User: How does a nanobody grip a site made mostly of loops, where greasy side chains lie among charges and backbone groups that water solvates well? The target is a translation initiation inhibitor from Hexamitidae.

Target: MPTPTFLVCPDVVKFENVGQIAVVNGMVYLGGSVGIDKSGTLHKTLEEQTRQTFDNIRKCLEYANSGLDCIVSLNIFLSTSLSDSEEARFNELYREVFCTPATRPCRCCVRAQLQEGLLVEVVNVVAAQK

Starting nanobody: QVQLQESGGGLVQPGGSLRLSCAASGSVSSIDFIGWYRQPPGKQREWVATIFSDGSTNYADSVKGRFAISRDNAKNTVYLQMNDLKPEDTAVYYCNAMEDYRQSWGQGTQVTVSS

The predicted pose of the binder on its target:
């Protein structure tokens, strides 16, 4: 059985119960990513949280010799508190991050009751190493 | 659930010092980090400083060099030493604990810097 290597990116906040980055068989697996920056601050708005979330993902992937353009699949939890227009805004930001339609990751997006203040959480990010 | 209680606020002249305390109790077993925030009069709450479980710290630019955050693990208490206080440091100071994305807030302690 191959044994995963676990990494911690120094530029991204680390949670005690969460493996941040796992690498096995040339694939990278991320723990859940949220809009909390390196200071431990949860950003207030959907836009800020979304941008911070994908910045955290990018940094973790790059630390593991991968990148946003190497993502195979991800899941998105949007807070049940978001309006339809806020969800539409999230998808606009998402398309800015993944600006090439033909190579957008496999995706599942659902509404979930997240911890207080969280508006978005991107989970189960799987990427190929470069 | 973590419970937090701040203390140490008060009235101080510009250039003075205060030390705030944040005592954590309840379910403290896996707090990821504890931070200080402040809410100046008529303004939104803003981040001040954070101490992580590994002892590392981060500070807002406005307080770097003047404030120091520290922790006494035996007492489950985090401190904020505030030196060279300025009128713009006037605010209600809150501590915040993060555990598995759950935030717990204290009730706040008032700091007033006035000549």
């Amino acid at each position: 059985m191959p044994t995963p290597t676990f990494l911690v990116c120094p530029d991204v906040v680390k949670f005690e119960n969460v493996g941040q980055i796992a690498v096995v068989n040339g694939m990278v697996y991320l723990g859940g990513s949220v809009g909390i920056d390196k200071s431990g601050t949860l950003h207030k708005t959907l836009e800020e949280q979304t941008r911070q979330t994908f910045d955290n993902i990018r940094k973790c992937l790059e630390y593991a010799n991968s990148g946003l353009d190497c993502i195979v699949s991800l899941n998105i939890f949007l807070s049940t508190s978001l309006s339809d227009s806020e969800e539409a805004r999230f998808n606009e930001l998402y398309r800015e991050v993944f600006c090439t339609p033909a190579t957008r990751p496999c995706r599942c997006c659902v509404r979930a009751q997240l911890q207080e203040g969280l508006l978005v959480e991107v989970v189960n990010v799987v990427a190929a190493q470069k | 659930q973590v419970q937090l209680q701040e203390s140490g606020g008060g009235l101080v002249q510009p250039g003075g010092s205060l030390r705030l305390s944040c005592a954590a109790s309840g379910s403290v077993s896996s707090i990821d980090f504890i931070g200080w925030y402040r809410q100046p009069p008529g303004k939104q709450r803003e981040w001040v400083a954070t101490i992580f479980s590994d002892g590392s710290t981060n500070y807002a630019d406005s307080v770097k060099g003047r404030f120091a955050i520290s922790r006494d693990n035996a007492k489950n208490t985090v401190y904020l030493q505030m030196n060279d206080l300025k009128p713009e440091d006037t605010a209600v100071y809150y501590c915040n604990a993060m555990e598995d994305y759950r935030q717990s807030w204290g009730q706040g302690t008032q700091v007033t810097v006035s000549s």

Model: It has to bury nonpolar surface without stranding polar groups. At the start, binder Phe33 lies against target Val13, Phe15 and Gly40, while binder Tyr101 meets target Phe15, Val34, Gln115 and Leu118. Numbering is sequential along each chain, not an antibody scheme. Every structure and binding outcome here is computed rather than measured.

User: What does Thr50Ile/Tyr101Pro do to the binder?

Model: It is predicted to diminish binding. In CDR2, Thr50 touches target Ser39 and hydrogen-bonds to its backbone. In CDR3, proline removes the large ring of Tyr101 and constrains the loop. The variant has no reliable placement on the target, and the two effects cannot be separated.

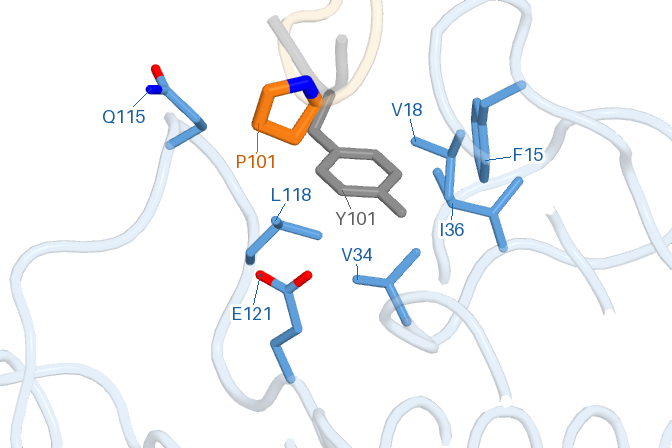
Tyr101Pro near target Phe15, Val34 and Leu118, with the old side chain gray, the new one orange and target residues blue. Throughout, dashed lines are the polar contacts of just the one model drawn; the text goes by what most predictions agree on, which may be fewer bonds.

User: And Phe33Met/Tyr101Asp?

Model: This pair scores below the baseline, still the starting design, and its docking is uncertain. Methionine replaces a flat CDR1 ring with a flexible chain, and aspartate brings a charge to where Tyr101 meets largely nonpolar target residues. Either could be costly.

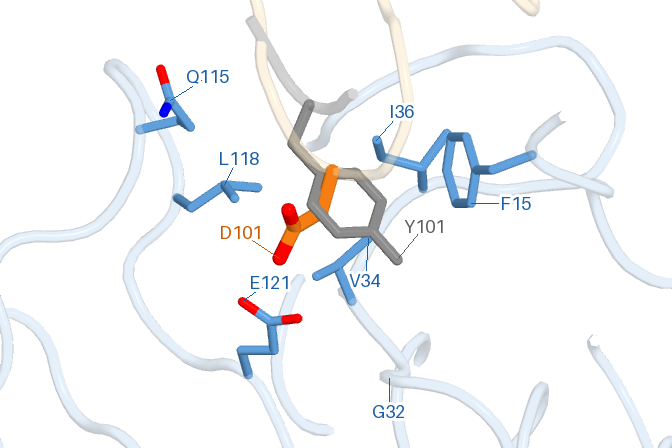
Tyr101Asp with target Phe15, Val34, Gln115 and Leu118.

User: What about Asp100Gly alone?

Model: The mutation is predicted to be harmful. Binder Asp100 hydrogen-bonds to target Asn17, which a glycine has no side chain to do. No dependable complex emerges, perhaps because of that loss or because glycine loosens CDR3.

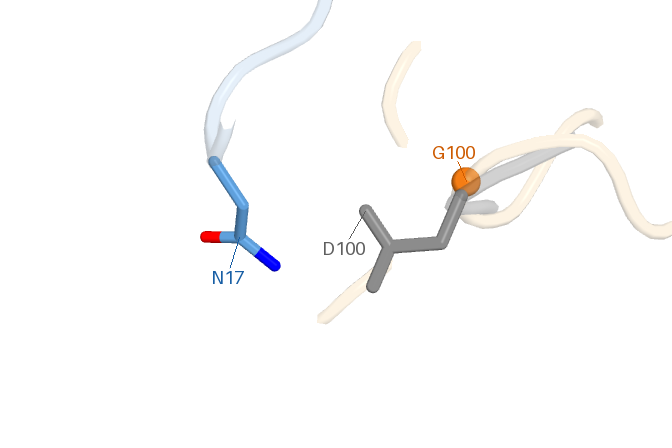
Asp100Gly beside target Asn17.

User: How does Thr50Leu fare?

Model: It is predicted to boost binding greatly and becomes the baseline. Leucine gives up the hydrogen bond to the backbone of target Ser39 but still rests against that residue. Elsewhere, binder Gln103 gains a bond to the backbone of target Gly40, and binder Ser53 stops packing against target Glu16. I infer that a larger nonpolar side chain seats the nanobody better here.

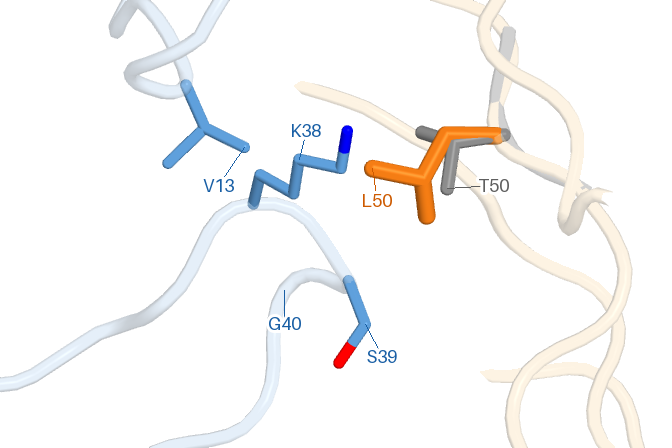
Thr50Leu near target Lys38, Ser39 and Gly40, with the old binder laid onto the new pose.

User: On that baseline, what does Asp32Met/Tyr101Val do?

Model: It is far inferior by the score. Asp32, in CDR1, touches target Phe15 and hydrogen-bonds to the backbone of target Glu16, a bond methionine is poorly equipped to make. Valine probably cannot span the patch under Tyr101, which now includes target Ile36. With no trustworthy arrangement predicted, these remain guesses.

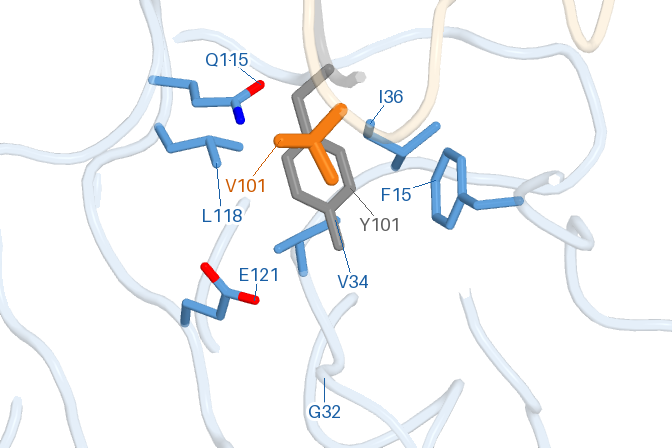
Tyr101Val with target Phe15, Val34, Ile36 and Leu118.

User: What happens with Ile34Thr/Arg102Lys?

Model: Predicted binding falls sharply. Binder Arg102 hydrogen-bonds to target Gln115, whereas lysine keeps the charge but finds no lasting partner. The binder also loses the bond from Ser56 to target Lys14 and the contact of Met98 with target Ile36. Neither residue at binder position 34 steadily touches the target, though threonine might disturb the nanobody's own core.

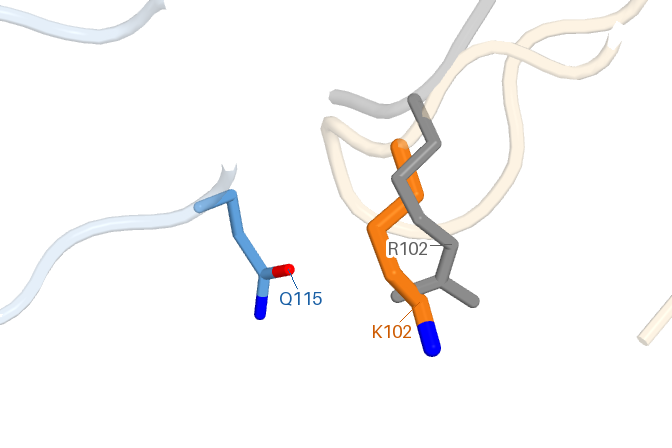
Arg102Lys beside target Gln115.

User: And Phe52Trp, in CDR2?

Model: It scores far below the baseline. Binder Phe52 lies against target Val13 and Lys14, and with tryptophan the predicted placement becomes unreliable. As the only mutation, it suggests that ring size or shape matters here, although no specific clash is established.

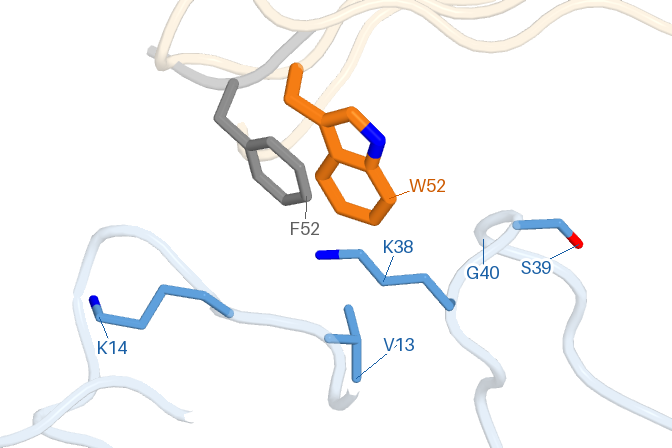
Phe52Trp near target Val13 and Lys14.

User: What comes of Tyr101Phe/Arg102Trp?

Model: The pair is predicted to be very harmful, leaving no convincing complex. Phenylalanine keeps the ring of binder Tyr101 but drops its hydroxyl, while tryptophan replaces the flexible, charged arginine that bonds to target Gln115. Since both change together, this does not show that the hydroxyl is needed.

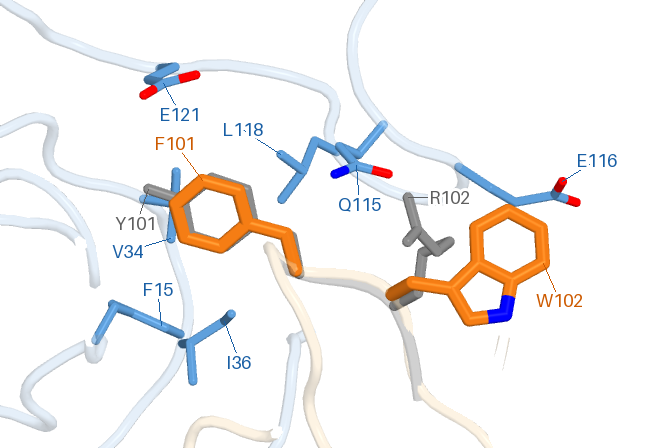
Tyr101Phe/Arg102Trp with target Phe15, Gln115, Glu116 and Leu118.

User: How about Asp32Leu/Arg102Asn?

Model: This is predicted to diminish binding greatly, and the docking is again unresolved. Leucine's side chain cannot hydrogen-bond to the backbone of target Glu16, and asparagine may be too short to reach target Gln115 as arginine does.

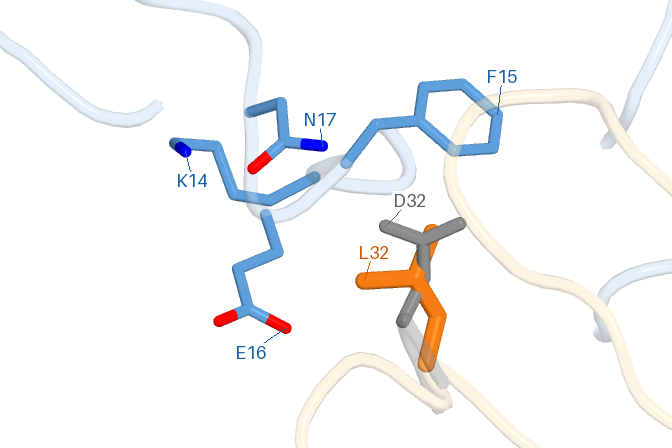
Asp32Leu near target Phe15, Glu16 and Asn17.

User: What does Ser53Lys/Asn58Trp do to CDR2?

Model: It scores above the baseline, and both mutations carry forward. Binder Asn58 only grazes target Pro10 and Lys38, but tryptophan spreads over target Pro10, Val12, Val13 and Lys38. At binder position 53, serine's hydrogen bond to target Glu16 gives way to lysine packing against it. The broad ring on a nonpolar patch is a plausible source of the gain, though neither mutation is tested alone.

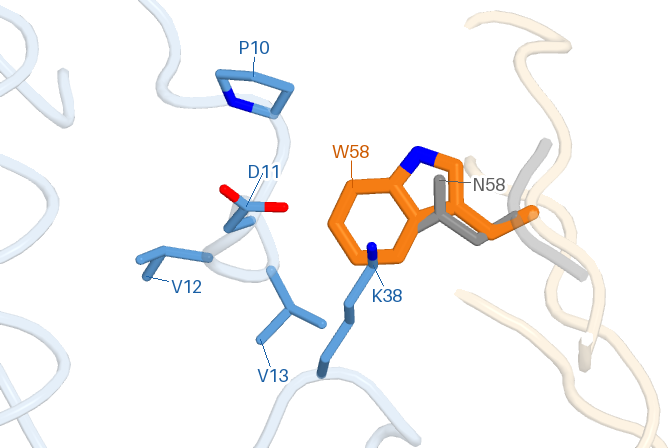
Asn58Trp with target Pro10, Val12, Val13 and Lys38.

User: And Leu50Thr/Asp100Gly?

Model: By the score, it is far inferior. Threonine regains its bond to the backbone of target Ser39, while glycine loses the bond Asp100 now makes to target Gln115 and only brushes target Phe15. Binder Tyr37 switches from target Ser39 to Thr41, and binder Tyr101 gains a bond to the backbone of target Gly32. However, binder Trp58 leaves target Pro10 and Val12, and binder Asp32 sits near the like charge of target Glu16. New hydrogen bonds apparently do not compensate, and the result agrees with the earlier single mutations at both positions.

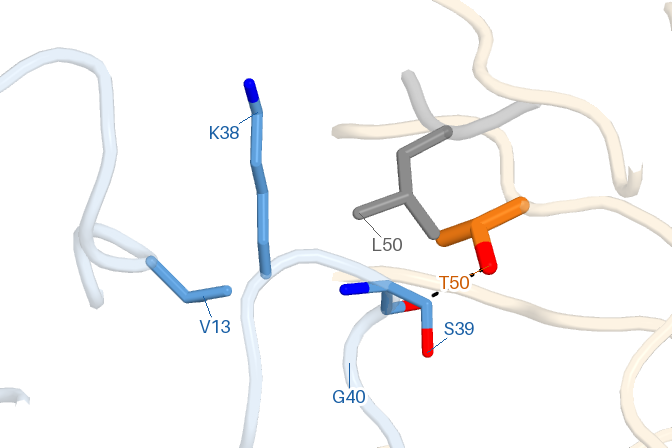
Leu50Thr near target Lys38, Ser39 and Gly40.

User: What about Asp100His/Gln103Leu, both in CDR3?

Model: The variant scores well below the baseline and has no settled position on the target. Histidine changes the shape and charge of the residue bonding to target Gln115, and leucine removes the amide that can bond to the backbone of target Gly40. Which matters more is unclear.

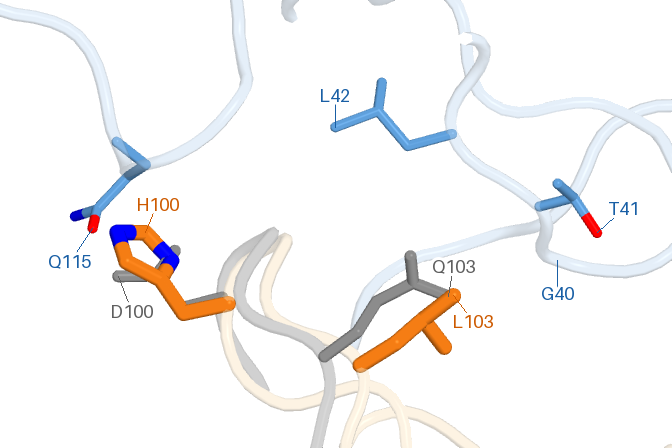
Asp100His/Gln103Leu with target Gly40, Thr41 and Gln115.

User: How does Asp32Phe/Trp58Gln turn out?

Model: A large loss of binding is predicted, with no credible docking. Phenylalanine puts a bulky ring where aspartate bonds to the backbone of target Glu16. Glutamine offers much less nonpolar surface than tryptophan to target Pro10, Val12 and Val13. Both could contribute.

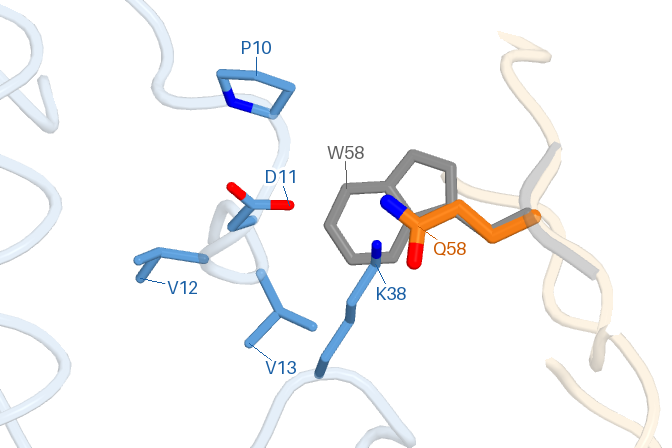
Trp58Gln near target Pro10, Val12, Val13 and Lys38, with the variant laid onto the earlier design's pose.

User: And Asp32Ile/Gln103Val?

Model: This is predicted to be strongly harmful, and the placement is doubtful. Both new side chains are nonpolar, replacing residues that bond to the target backbone at Glu16 and Gly40. Every hydrophobic replacement for binder Asp32 so far accompanies a steep predicted drop, though always alongside another mutation.

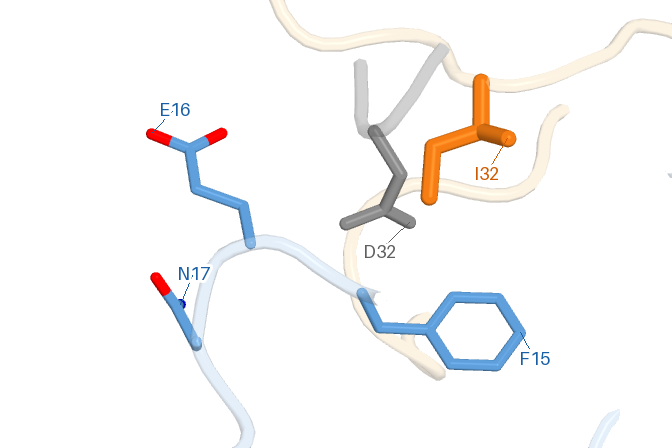
Asp32Ile beside target Phe15, Glu16 and Asn17.

User: What does Lys53Tyr/Gln103Thr do?

Model: It is predicted to be helpful and becomes the baseline. Lysine at binder position 53 packs only against target Glu16, whereas tyrosine lies along target Lys14, Phe15 and Glu16. Threonine makes no persistent contact, so the Gln103 bond to target Gly40 disappears, as does the contact of binder Met98 with target Phe15. The wider aromatic coverage may outweigh those losses, and the Gly40 bond appears dispensable here.

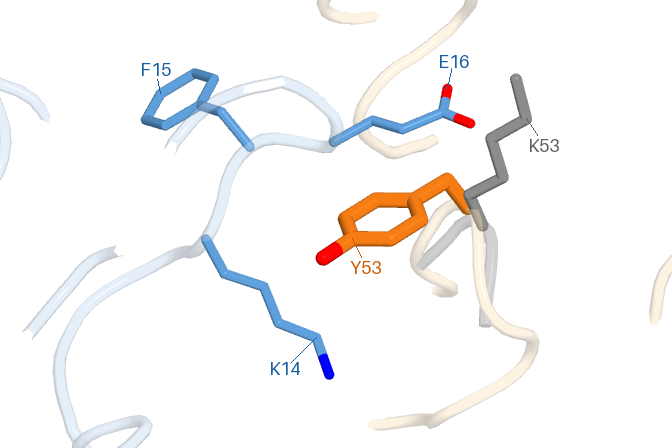
Lys53Tyr with target Lys14, Phe15 and Glu16.

User: What about Phe52Trp/Ser56Asp?

Model: It is inferior by the score, so the baseline stands. Tryptophan keeps phenylalanine's contacts with target Val13 and Lys14, and aspartate turns serine's hydrogen bond with that lysine into a salt bridge. Yet binder Phe33 loses target Val13 and Phe15, and binder Trp58 loses target Val13. The larger ring may displace its neighbours, which would fit its earlier result, but aspartate's share is unknown.

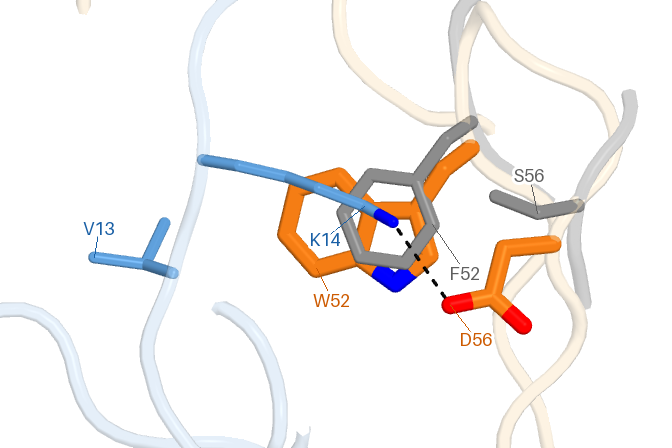
Phe52Trp/Ser56Asp with target Val13 and Lys14.

User: Which design is best overall?

Model: The one carrying Thr50Leu/Ser53Tyr/Asn58Trp/Gln103Thr. It scores far above the start, and its interface is predicted with confidence.

Final nanobody: QVQLQESGGGLVQPGGSLRLSCAASGSVSSIDFIGWYRQPPGKQREWVALIFYDGSTWYADSVKGRFAISRDNAKNTVYLQMNDLKPEDTAVYYCNAMEDYRTSWGQGTQVTVSS

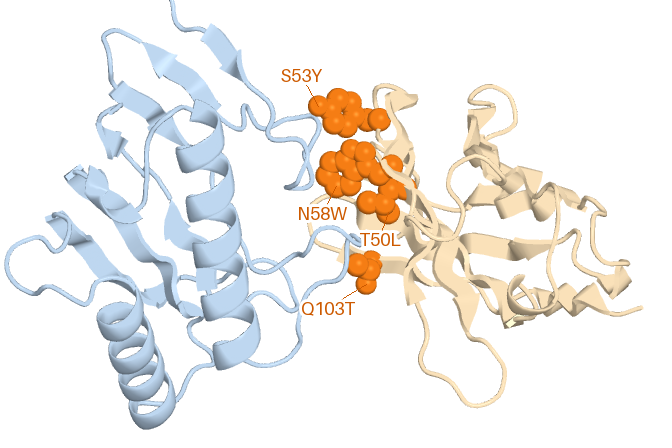
The final complex, with the target pale blue, the binder pale orange and side chains that differ from the start as orange spheres.

User: So what does this target want from a binder?

Model: The predictions favor aromatic coverage of the target loop from Pro10 to Glu16, supplied by binder Phe33, Phe52, Tyr53 and Trp58. They favor leucine over threonine at binder position 50, against target Ser39, which the binder's framework residues Tyr37 and Trp47 also contact. In CDR3, Tyr101 covers target Phe15, Val34, Ile36 and Leu118, with binder Met98 also against Ile36.

Polar groups complete the modelled interface. Binder Asp32 bonds to the backbone of target Glu16, binder Asp54 and Ser56 engage target Lys14, and binder Asp100 and Arg102 bond to target Gln115.

Single mutations argue against glycine at binder position 100 and tryptophan at 52. Paired mutations argue, less firmly, against hydrophobic residues at binder position 32 and against replacing Tyr101 or Arg102. An added hydrogen bond or salt bridge is not favored when the surrounding aromatic packing is lost.